# An antibody Fv against the β-sheet of ribosomal protein bS6

The target is bS6, a small ribosomal subunit protein from a Spirochaetota bacterium, and the binder is an antibody Fv.

Target: MNKYELIVILRPSDKLESLKEKVREILKKNQVVIESDDPWGIRSLAYTIDRANDGYYEYFIAQINPTAVSNIIAEFRLQPDILRYLFVKLPTLSKTA

Starting design: VH: EVQLVESGGGLVQPGGSLRLSCAASGFDLSDVSMNWVRQAPGKGLEWVSYISESGKKIYYADSVKGRFTISRDNAKNSLYLQMNSLRAEDTAVYYCARGMEYEFAGSPEYTLDYWGQGTLVTVSS VL: DIVMTQSPLSLPVTPGEPASISCRSSQSLLNSDGYSLLDWYLQKPGQSPQLLIYLGEFRFSGVPDRFSGSGSGTDFTLKISRVEAEDVGVYYCMQSLGLPTFGQGTRLEIK

Co-folded model of the target and the binder:
């Protein structure tokens, strides 16, 4: 298990709430342990993505098996309304040089 | 608290050698890739070298290839840059910088999230 | 080599006003996943560089929300919605699609 910041950007449509649930379903299916969940809400995108100018941003801090990351990415790619996703590995804390 | 501290800079004659060290604290160096970036006095930034977390992928800027060697000692939580055959144009402040690890298909991570304070290398007759 | 070109090279700004810095690459920075491999750094006077924005759009931890990145492919913009005195320094863009290269820098100064 490694600690990750997971950033997802979802299309802000009438299906947004079901898409949030789908994201959590995919994470649970891959045994992700969510430590924190910070919904930043709808924001302007840095550029147009698939004709969207806004996106719903949600930030997770989570424990994820590194072998599961590729599976999660593959499942996210099957969801066209998941506009962006990014896994940032957080290094192990507290090392004295 | 994430810290990176460079040392080993100084005055050296052209053709000489110098070894820079970068001591990391607040994180495990074995978890991340590391970079050296330099800045000549009054000039912009120039990327110098990269080493992956395992040490198996190493890249250099063309300007230093064959003369500089990047290495890491994960047990000492330290990064090194061996500089040989130094030239006047190598005069710069040298920074070590931590690679931010993010995952998507096939891309090396060169985003530099934390930088050291730098160490000055002066190559002069 | 991928050449990064910044404009303007010098940017005097009145405190409280917006600022905008442009960065252009000699080729598209899009990777196969549709992310632009473009980062923004600030070097304050007498300090080492610090990361502001990564992948063209994401604010690094602790960066104030008055900083934002936009653009994709070859044309990128860093915006500061309301410039503060602490924002003084040199701003660099950097591409990481190939071996990293930096723009020449934009010096932001308070007028």
């Amino acid at each position: 298990m490694n600690k990750y910041e997971l950033i997802v950007i979802l299309r802000p449509s009438d299906k947004l709430e079901s898409l949030k649930e789908k994201v959590r379903e995919i994470l649970k299916k891959n045994q992700v342990v969510i430590e924190s969940d910070d919904p930043w809400g709808i924001r302007s995108l840095a550029y147009t993505i698939d004709r969207a100018n806004d996106g719903y941003y949600e930030y997770f801090i989570a424990q994820i098996n590194p072998t599961a990351v590729s599976n999660i990415i593959a499942e996210f790619r099957l969801q066209p309304d998941i506009l962006r996703y990014l896994f940032v590995k957080l290094p192990t804390l507290s090392k004295t040089a | 608290e994430v810290q990176l501290v460079e040392s080993g800079g100084g005055l050296v004659q052209p053709g000489g050698s110098l070894r820079l060290s970068c001591a990391a604290s607040g994180f495990d160096l074995s978890d991340v890739s590391m970079n050296w970036v330099r800045q000549a006095p009054g000039k912009g930034l120039e990327w110098v070298s990269y080493i992956s977390e395992s040490g198996k992928k190493i890249y250099y800027a063309d300007s230093v290839k064959g003369r500089f060697t990047i290495s890491r000692d994960n047990a000492k939580n330290s990064l090194y840059l061996q500089m040989n055959s130094l030239r006047a144009e190598d005069t710069a402040v040298y920074y070590c910088a931590r690679g931010m690890e993010y995952e998507f298909a096939g891309s090396p991570e060169y985003t530099l999230d934390y930088w050291g304070q730098g160490t000055l290398v002066t190559v002069s007759s | 080599d991928i050449v990064m070109t910044q404009s303007p090279l010098s940017l005097p700004v009145t405190p409280g006003e917006p600022a905008s810095i442009s960065c252009r690459s000699s080729q598209s920075l899009l990777n196969s996943d549709g992310y632009s491999l473009l980062d923004w750094y600030l070097q304050k006077p007498g300090q080492s560089p610090q990361l502001l924005i990564y992948l063209g759009e994401f604010r690094f931890s602790g960066v104030p929300d008055r900083f934002s990145g936009s653009g994709s492919g070859t044309d990128f913009t860093l915006k500061i919605s309301r410039v503060e005195a602490e924002d003084v320094g040199v701003y660099y863009c950097m591409q990481s699609l190939g071996l990293p290269t930096f723009g020449q820098g934009t010096r932001l100064e308070i007028k």

Every structure here is a computed model and every outcome a prediction drawn from it, with nothing measured. Binder residues carry H: or L: for the heavy or light chain, target residues have no prefix, and numbering is sequential along each chain.

CDR-H3 runs alongside a target strand, pairing backbone to backbone with Phe87 and Lys89, while CDR-H1 follows the tail from Pro91 onward. The light chain covers the neighbouring sheet around Ile7 and Leu86 and reaches the loop bearing Ala46 and Tyr47. Each step mutates the working design, the best so far, and is compared with it.

## The loops around the sheet

Step 1 is H:V32W/L:G34V. H:Val32 rests on Pro91, and the backbone of L:Gly34 hydrogen-bonds to Tyr47 and Arg84. Introduced into the working design, the pair produces a predicted loss in binding. No reliable pose emerges. Tryptophan may be too large beside Pro91, or valine may distort the glycine's backbone.

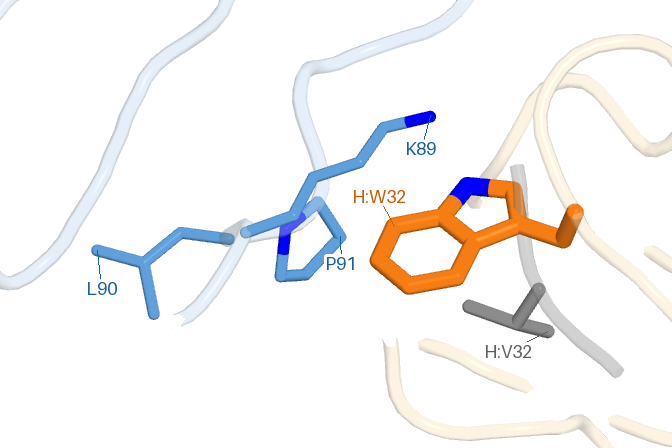
H:V32W near Lys89, Leu90 and Pro91, with the old side chain gray, the new one orange and target residues blue. Each close-up shows one of several predicted models, with close polar atoms joined by dashes; a bond that most other predictions lack is treated as absent in the text.

Step 2 is H:E103R/L:Y35I. H:Glu103 contacts Val69 and pairs with the Phe87 backbone; L:Tyr35 lies against Arg84 and hydrogen-bonds to the Tyr85 backbone. Here the mutations lower predicted binding. The model cannot place the binder with confidence, so either the charge reversal or the lost ring could be responsible.

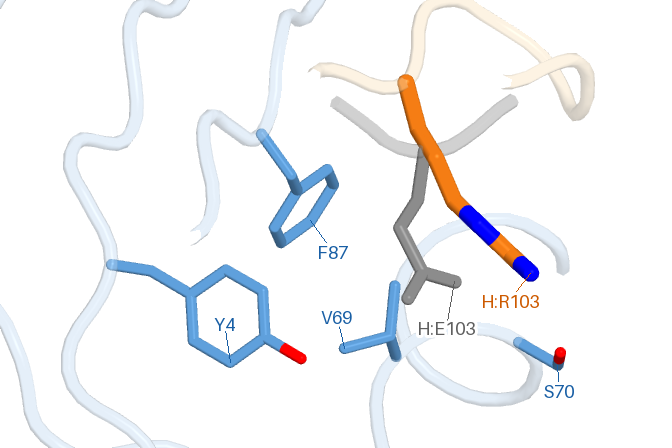
H:E103R with Tyr4, Val69, Ser70 and Phe87.

Step 3 is H:E53A/L:E57R. H:Glu53 only grazes Lys89, whereas L:Glu57 touches Ala46 and hydrogen-bonds to Tyr47 and Tyr57. In this variant, the binder's modelled hold is weaker, and its pose is uncertain. I suspect the arginine, which cannot accept hydrogen bonds as glutamate does and brings positive charge toward Arg84.

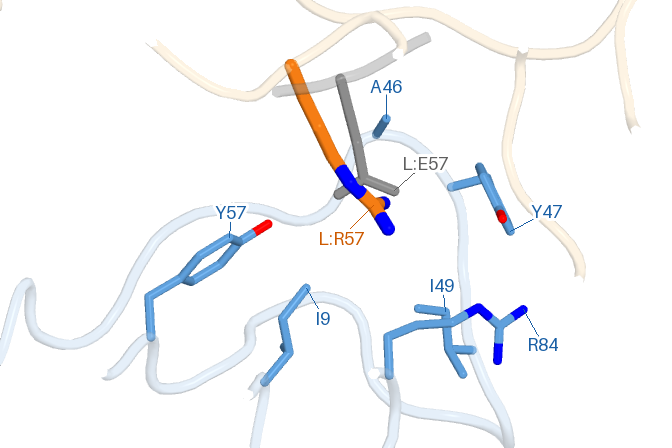
L:E57R among Ile9, Ala46, Tyr47, Ile49, Tyr57 and Arg84.

## The rim of the interface

Step 4, H:E53D/H:S107G, shortens the glutamate near Lys89 and removes a serine side chain with no lasting target contact. One would expect this variant to bind about as tightly as the working design. Neither new residue engages the target, which suggests that these side chains contribute little. The working design stays as it is.

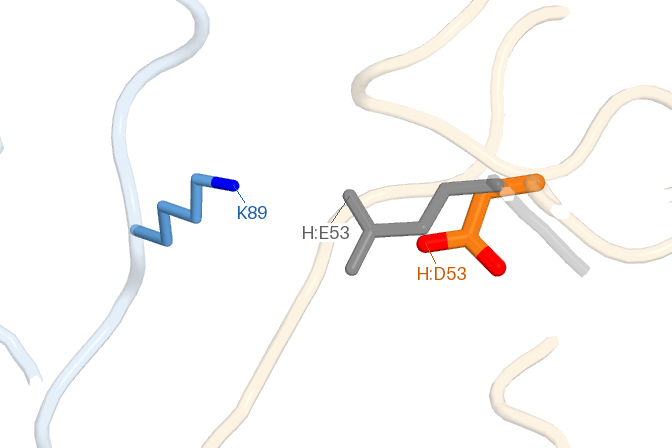
H:E53D beside Lys89.

Step 5 is H:R98Y/L:Y54S. H:Arg98 brushes Pro91, and the framework residue L:Tyr54 leans on Leu86. Scoring the pair suggests essentially unchanged binding. L:Ser54 loses touch with the target, but H:Tyr98 settles against Pro91 and L:Phe60 picks up Glu5 and Ile7. These changes may cancel out, and neither mutation is kept.

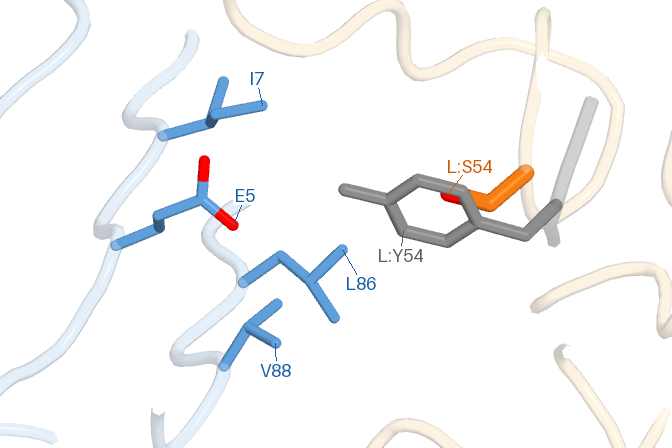
L:Y54S with Glu5, Ile7, Leu86 and Val88.

## The patch around Leu86

Step 6 is H:Y102G/L:L55S. H:Tyr102 covers Leu86 and Val88, and L:Leu55 also meets Leu86. In the working design, these mutations produce a computed loss in binding. The complex has no trustworthy pose, plausibly because both strip nonpolar surface from the same hydrophobic patch.

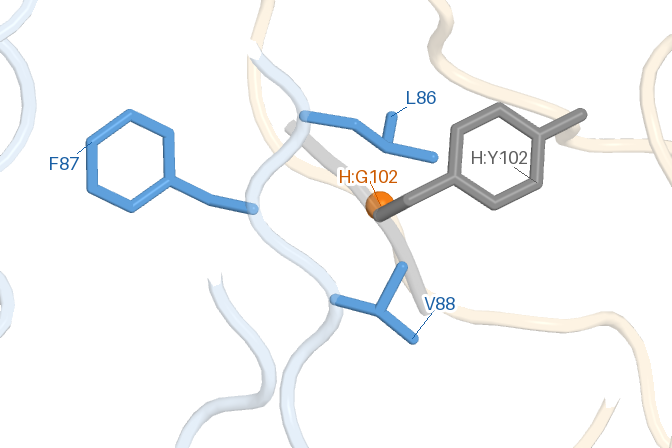
H:Y102G over Leu86, Phe87 and Val88.

Step 7 is H:L29F/L:Y35F. H:Leu29 makes no regular target contact, while L:Tyr35 has its Arg84 contact and its bond to the Tyr85 backbone. Here the pair keeps predicted binding roughly steady and is not adopted. L:Phe35 gives up that bond but lies against Arg84 and Leu86, so the hydroxyl looks dispensable. Elsewhere, L:Tyr54 gains a hydrogen bond to Glu5, and H:Asp31 loses its bonds to Thr92.

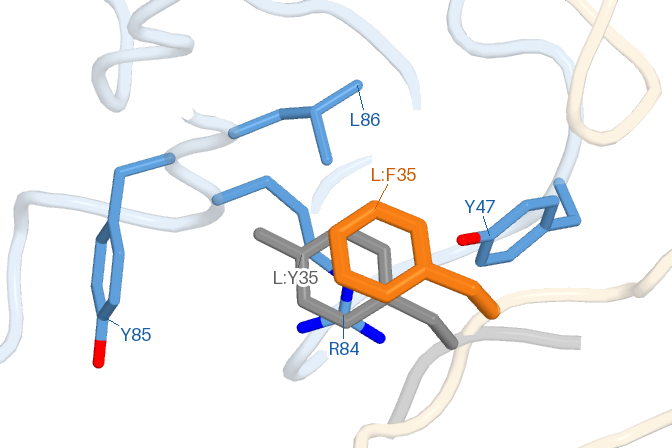
L:Y35F with Tyr47, Arg84, Tyr85 and Leu86.

Step 8, H:Y102K/L:Y35G, replaces the ring over Leu86 and Val88 and the ring against Arg84. The variant's predicted hold on the target is weaker, with no dependable pose. Lysine is probably a poor cover for hydrophobic side chains, and glycine offers Arg84 no ring to lie against.

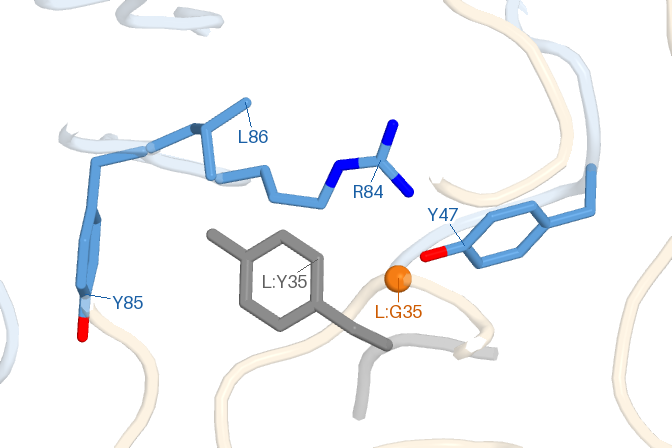
L:Y35G beside Tyr47, Arg84, Tyr85 and Leu86.

## The heavy chain along the strand and tail

Step 9 is H:D31E/H:E103D. H:Asp31 touches Pro91 and hydrogen-bonds to the side chain and backbone of Thr92; H:Glu103 sits against Val69 and Phe87. One would expect this variant to bind more tightly, and it becomes the working design. H:Glu31 keeps the bonds and now leans on Thr92 instead of Pro91. H:Asp103 preserves the glutamate's contacts, including the backbone pairing, and L:Arg59 reaches Trp40. The new lengths may fit better, but the contacts do not show which matters.

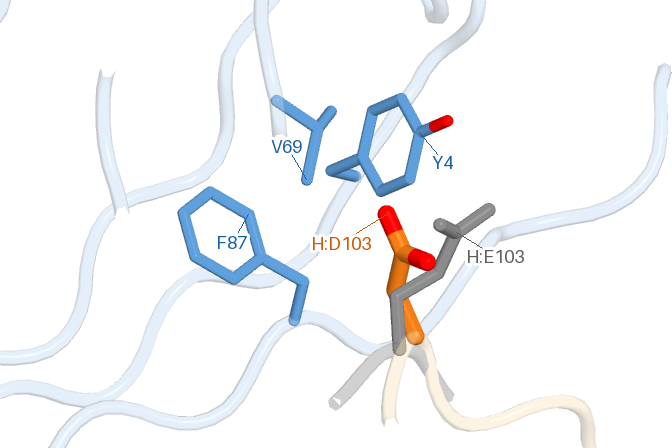
H:E103D with Tyr4, Val69 and Phe87.

Step 10 is H:G106Y/L:Y35F. H:Gly106 is clear of the target, and L:Tyr35 now touches both Arg84 and Leu86 while bonding to Tyr85. Scoring suggests poorer binding. H:Tyr106 finds no partner, L:Phe35 keeps the packing without the bond, and L:Glu57 loses its bond to Tyr47. Since L:Y35F was tolerated in step 7, the glycine replacement is the likelier cause.

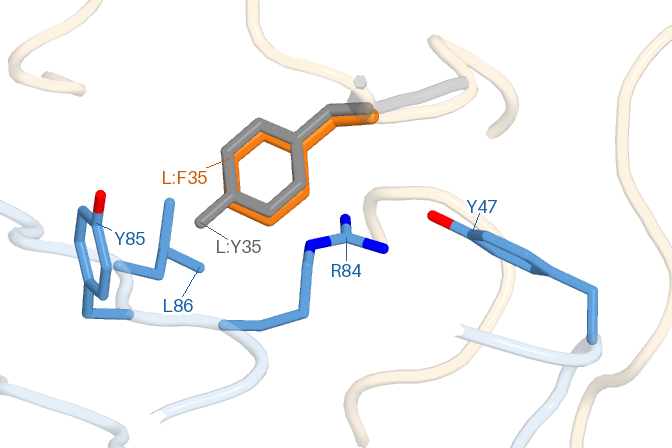
L:Y35F against Tyr47, Arg84, Tyr85 and Leu86.

Step 11 is H:M100Y/L:S96I. H:Met100 rests on Val88, while L:Ser96 has no consistent target contact. Introduced into the working design, they produce a large predicted loss in binding. No convincing pose remains. A rigid ring may not fit where flexible methionine does, though isoleucine could also disturb CDR-L3.

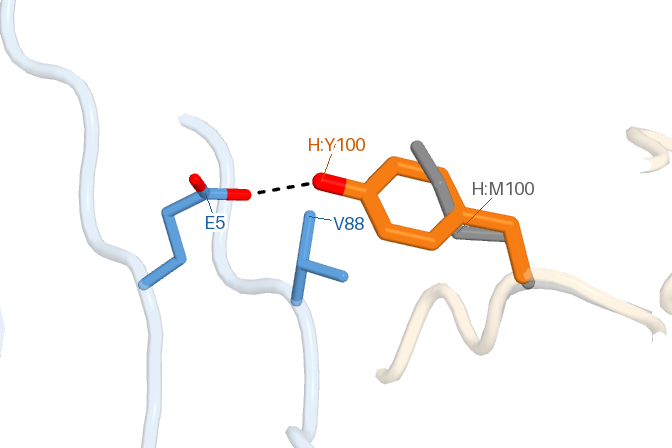
H:M100Y near Glu5 and Val88.

Step 12, H:M100Y/H:G106Y, changes the same methionine on Val88 together with the non-contacting glycine. Here the mutations sharply lower predicted binding, again leaving the pose unresolved. Two large losses with different partners point toward H:M100Y, although H:G106Y is itself suspect.

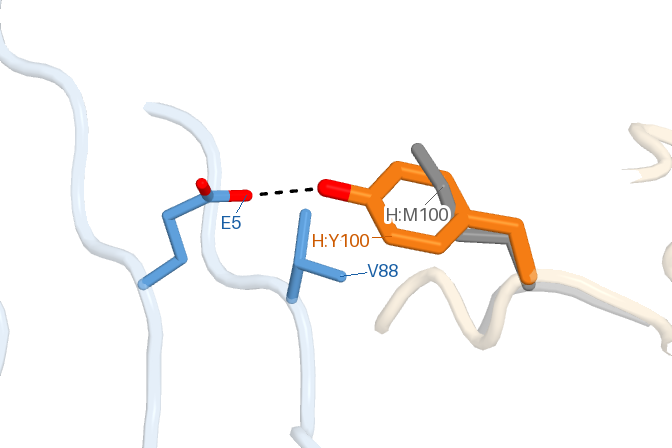
H:M100Y beside Glu5 and Val88.

## CDR-L1 and the far end of CDR-H3

Step 13 is L:D33N/L:Y35F. L:Asp33 forms a salt bridge with Arg77, and L:Tyr35 contacts Arg84, Leu86 and the Tyr85 backbone. In this variant, the modelled hold is much stronger, and it becomes the working design.

L:Asn33 only skims Arg77 and Arg84, while L:Phe35 nestles against Arg84, Tyr85 and Leu86. In CDR-H3, H:Asp103 trades its packing against Phe87 for packing and a hydrogen bond with Tyr4, and H:Ala105 reaches Ser70. The L:Glu57 bond to Tyr47 and the L:Arg59 contact with Trp40 disappear. Giving up the salt bridge may let the binder reseat. L:Y35F brought no gain in its earlier pairings, so the asparagine or the combination probably matters.

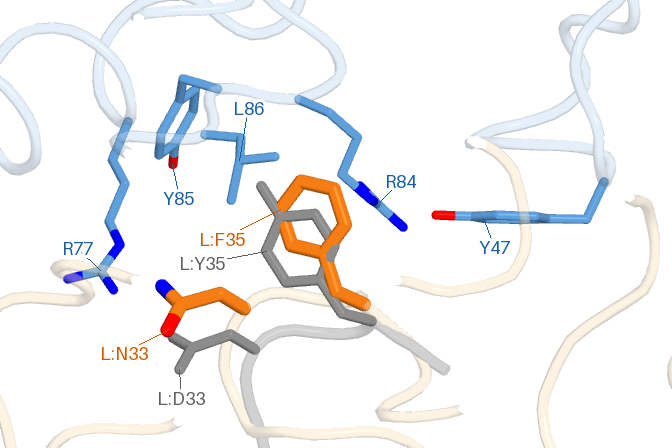
L:D33N and L:Y35F with Tyr47, Arg77, Arg84, Tyr85 and Leu86.

Step 14, H:A105P/H:G106Y, alters the alanine on Ser70 and the glycine next to it, which is off the target. One would expect this variant to bind far more weakly. Neither new residue holds a target contact, and L:Phe35 loses Tyr85. Proline followed by tyrosine may restrict the loop to an unsuitable shape.

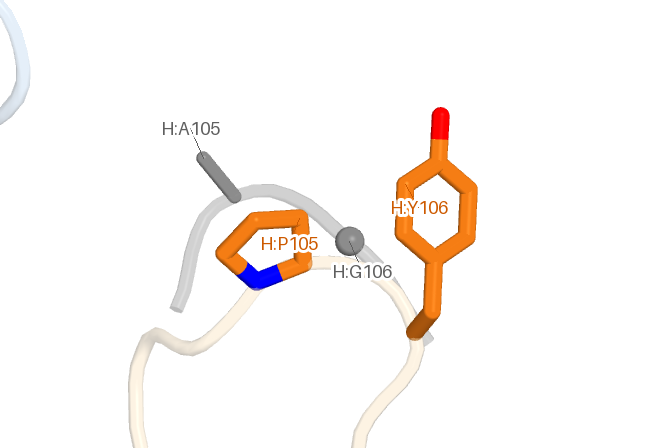
H:A105P and H:G106Y, with the old binder laid onto the new pose and no target residue close enough to draw.

## The acidic side chains and their neighbours

Step 15, H:E31D/H:D103E, reverses step 9. H:Glu31 bonds to Thr92, and H:Asp103 touches Tyr4, Val69 and Lys89 while pairing with Phe87. Scoring suggests much poorer binding. H:Asp31 keeps the Thr92 bonds and regains Pro91. H:Glu103 keeps Tyr4 but shifts from Val69 and Lys89 onto Phe87, and H:Ala105 leaves Ser70. The longer acid may displace the loop, though the two positions are not tested separately.

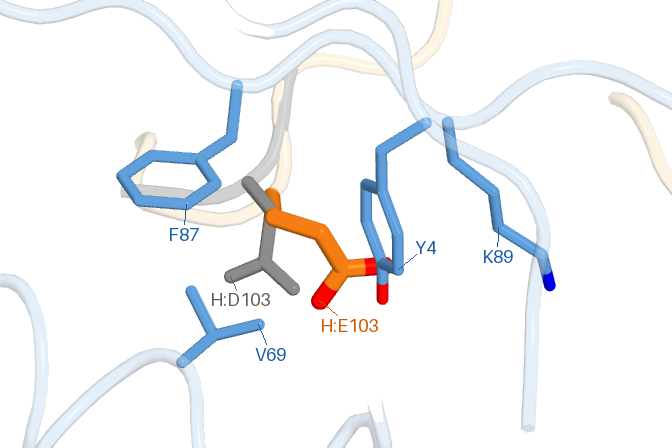
H:D103E with Tyr4, Val69, Phe87 and Lys89.

Step 16, H:E53D/H:G106Y, changes two residues that now stand clear of the target. Introduced into the working design, the pair produces a large computed loss in binding. Both remain out of contact, yet H:Ala105 again loses Ser70. H:E53D was tolerated in step 4, so I infer that CDR-H3 needs the small size or backbone freedom of H:Gly106.

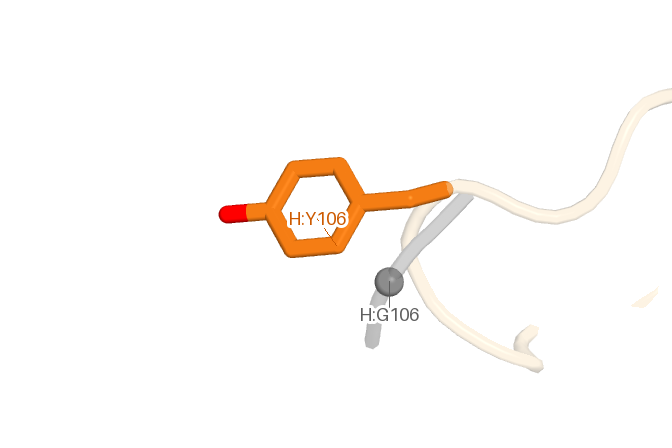
H:G106Y, with no target residue close enough to draw.

Step 17 is H:Y102V/L:N33W. H:Tyr102 spans Leu86 and Val88, and L:Asn33 lightly touches Arg77 and Arg84. Here the mutations greatly lower predicted binding, and the binder cannot be reliably placed. Valine is hydrophobic but may be too short to replace the ring, while tryptophan could crowd the arginines.

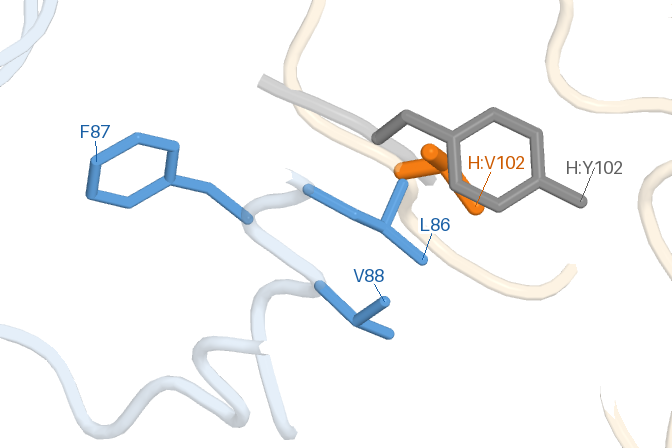
H:Y102V over Leu86, Phe87 and Val88.

Step 18 is H:D28L/L:L55F. H:Asp28 makes glancing contact with Thr92 and Lys95, and L:Leu55 meets Leu86. In this variant, the predicted hold is much weaker. H:Leu28 lies against Thr92 and L:Phe55 against Leu86, but H:Tyr102 loses Leu86, H:Asp103 loses its packing against Tyr4, and H:Ala105 leaves Ser70. The larger ring may push CDR-H3 off the shared patch.

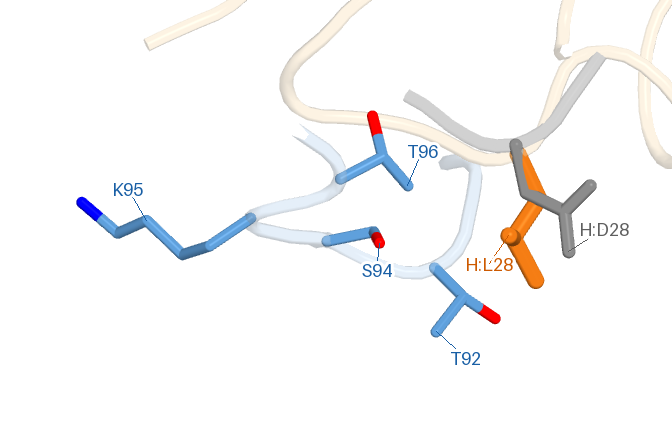
H:D28L near Thr92, Ser94, Lys95 and Thr96.

## What the bS6 surface asks of a binder

The best design is that of step 13, carrying H:D31E/H:E103D/L:D33N/L:Y35F. It is predicted to bind far better than the starting design, with moderate confidence in the modelled interface.

Final design: VH: EVQLVESGGGLVQPGGSLRLSCAASGFDLSEVSMNWVRQAPGKGLEWVSYISESGKKIYYADSVKGRFTISRDNAKNSLYLQMNSLRAEDTAVYYCARGMEYDFAGSPEYTLDYWGQGTLVTVSS VL: DIVMTQSPLSLPVTPGEPASISCRSSQSLLNSNGFSLLDWYLQKPGQSPQLLIYLGEFRFSGVPDRFSGSGSGTDFTLKISRVEAEDVGVYYCMQSLGLPTFGQGTRLEIK

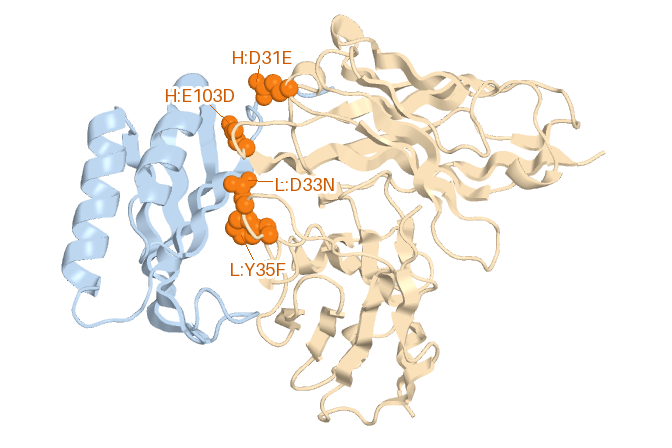
The final complex, with the target pale blue, the binder pale orange and side chains that differ from the start as orange spheres.

The predictions favor a CDR-H3 that pairs with the backbone of Phe87 and Lys89, and close-fitting nonpolar cover for Leu86 and Val88 from H:Met100, H:Tyr102, H:Phe104, L:Leu55 and L:Phe58. Around this core they favor a short acid at H:103 by Tyr4 together with a longer one at H:31 by Thr92. In CDR-L1 they favor neutral asparagine at L:33 combined with phenylalanine at L:35, with no need for the Arg77 salt bridge. L:Gly34 and L:Glu57 supply hydrogen bonds near the Ala46 loop and seem worth keeping.

Because every mutation came with a partner, the warnings are inferences. The predictions argue against losing the ring at H:102 or L:35, adding bulk at H:32, H:100 or L:55, and putting arginine at H:103 or L:57. They also favor leaving H:Ala105 and H:Gly106 alone: every variant with tyrosine at H:106 fares worse, even though the glycine makes no lasting contact with the target.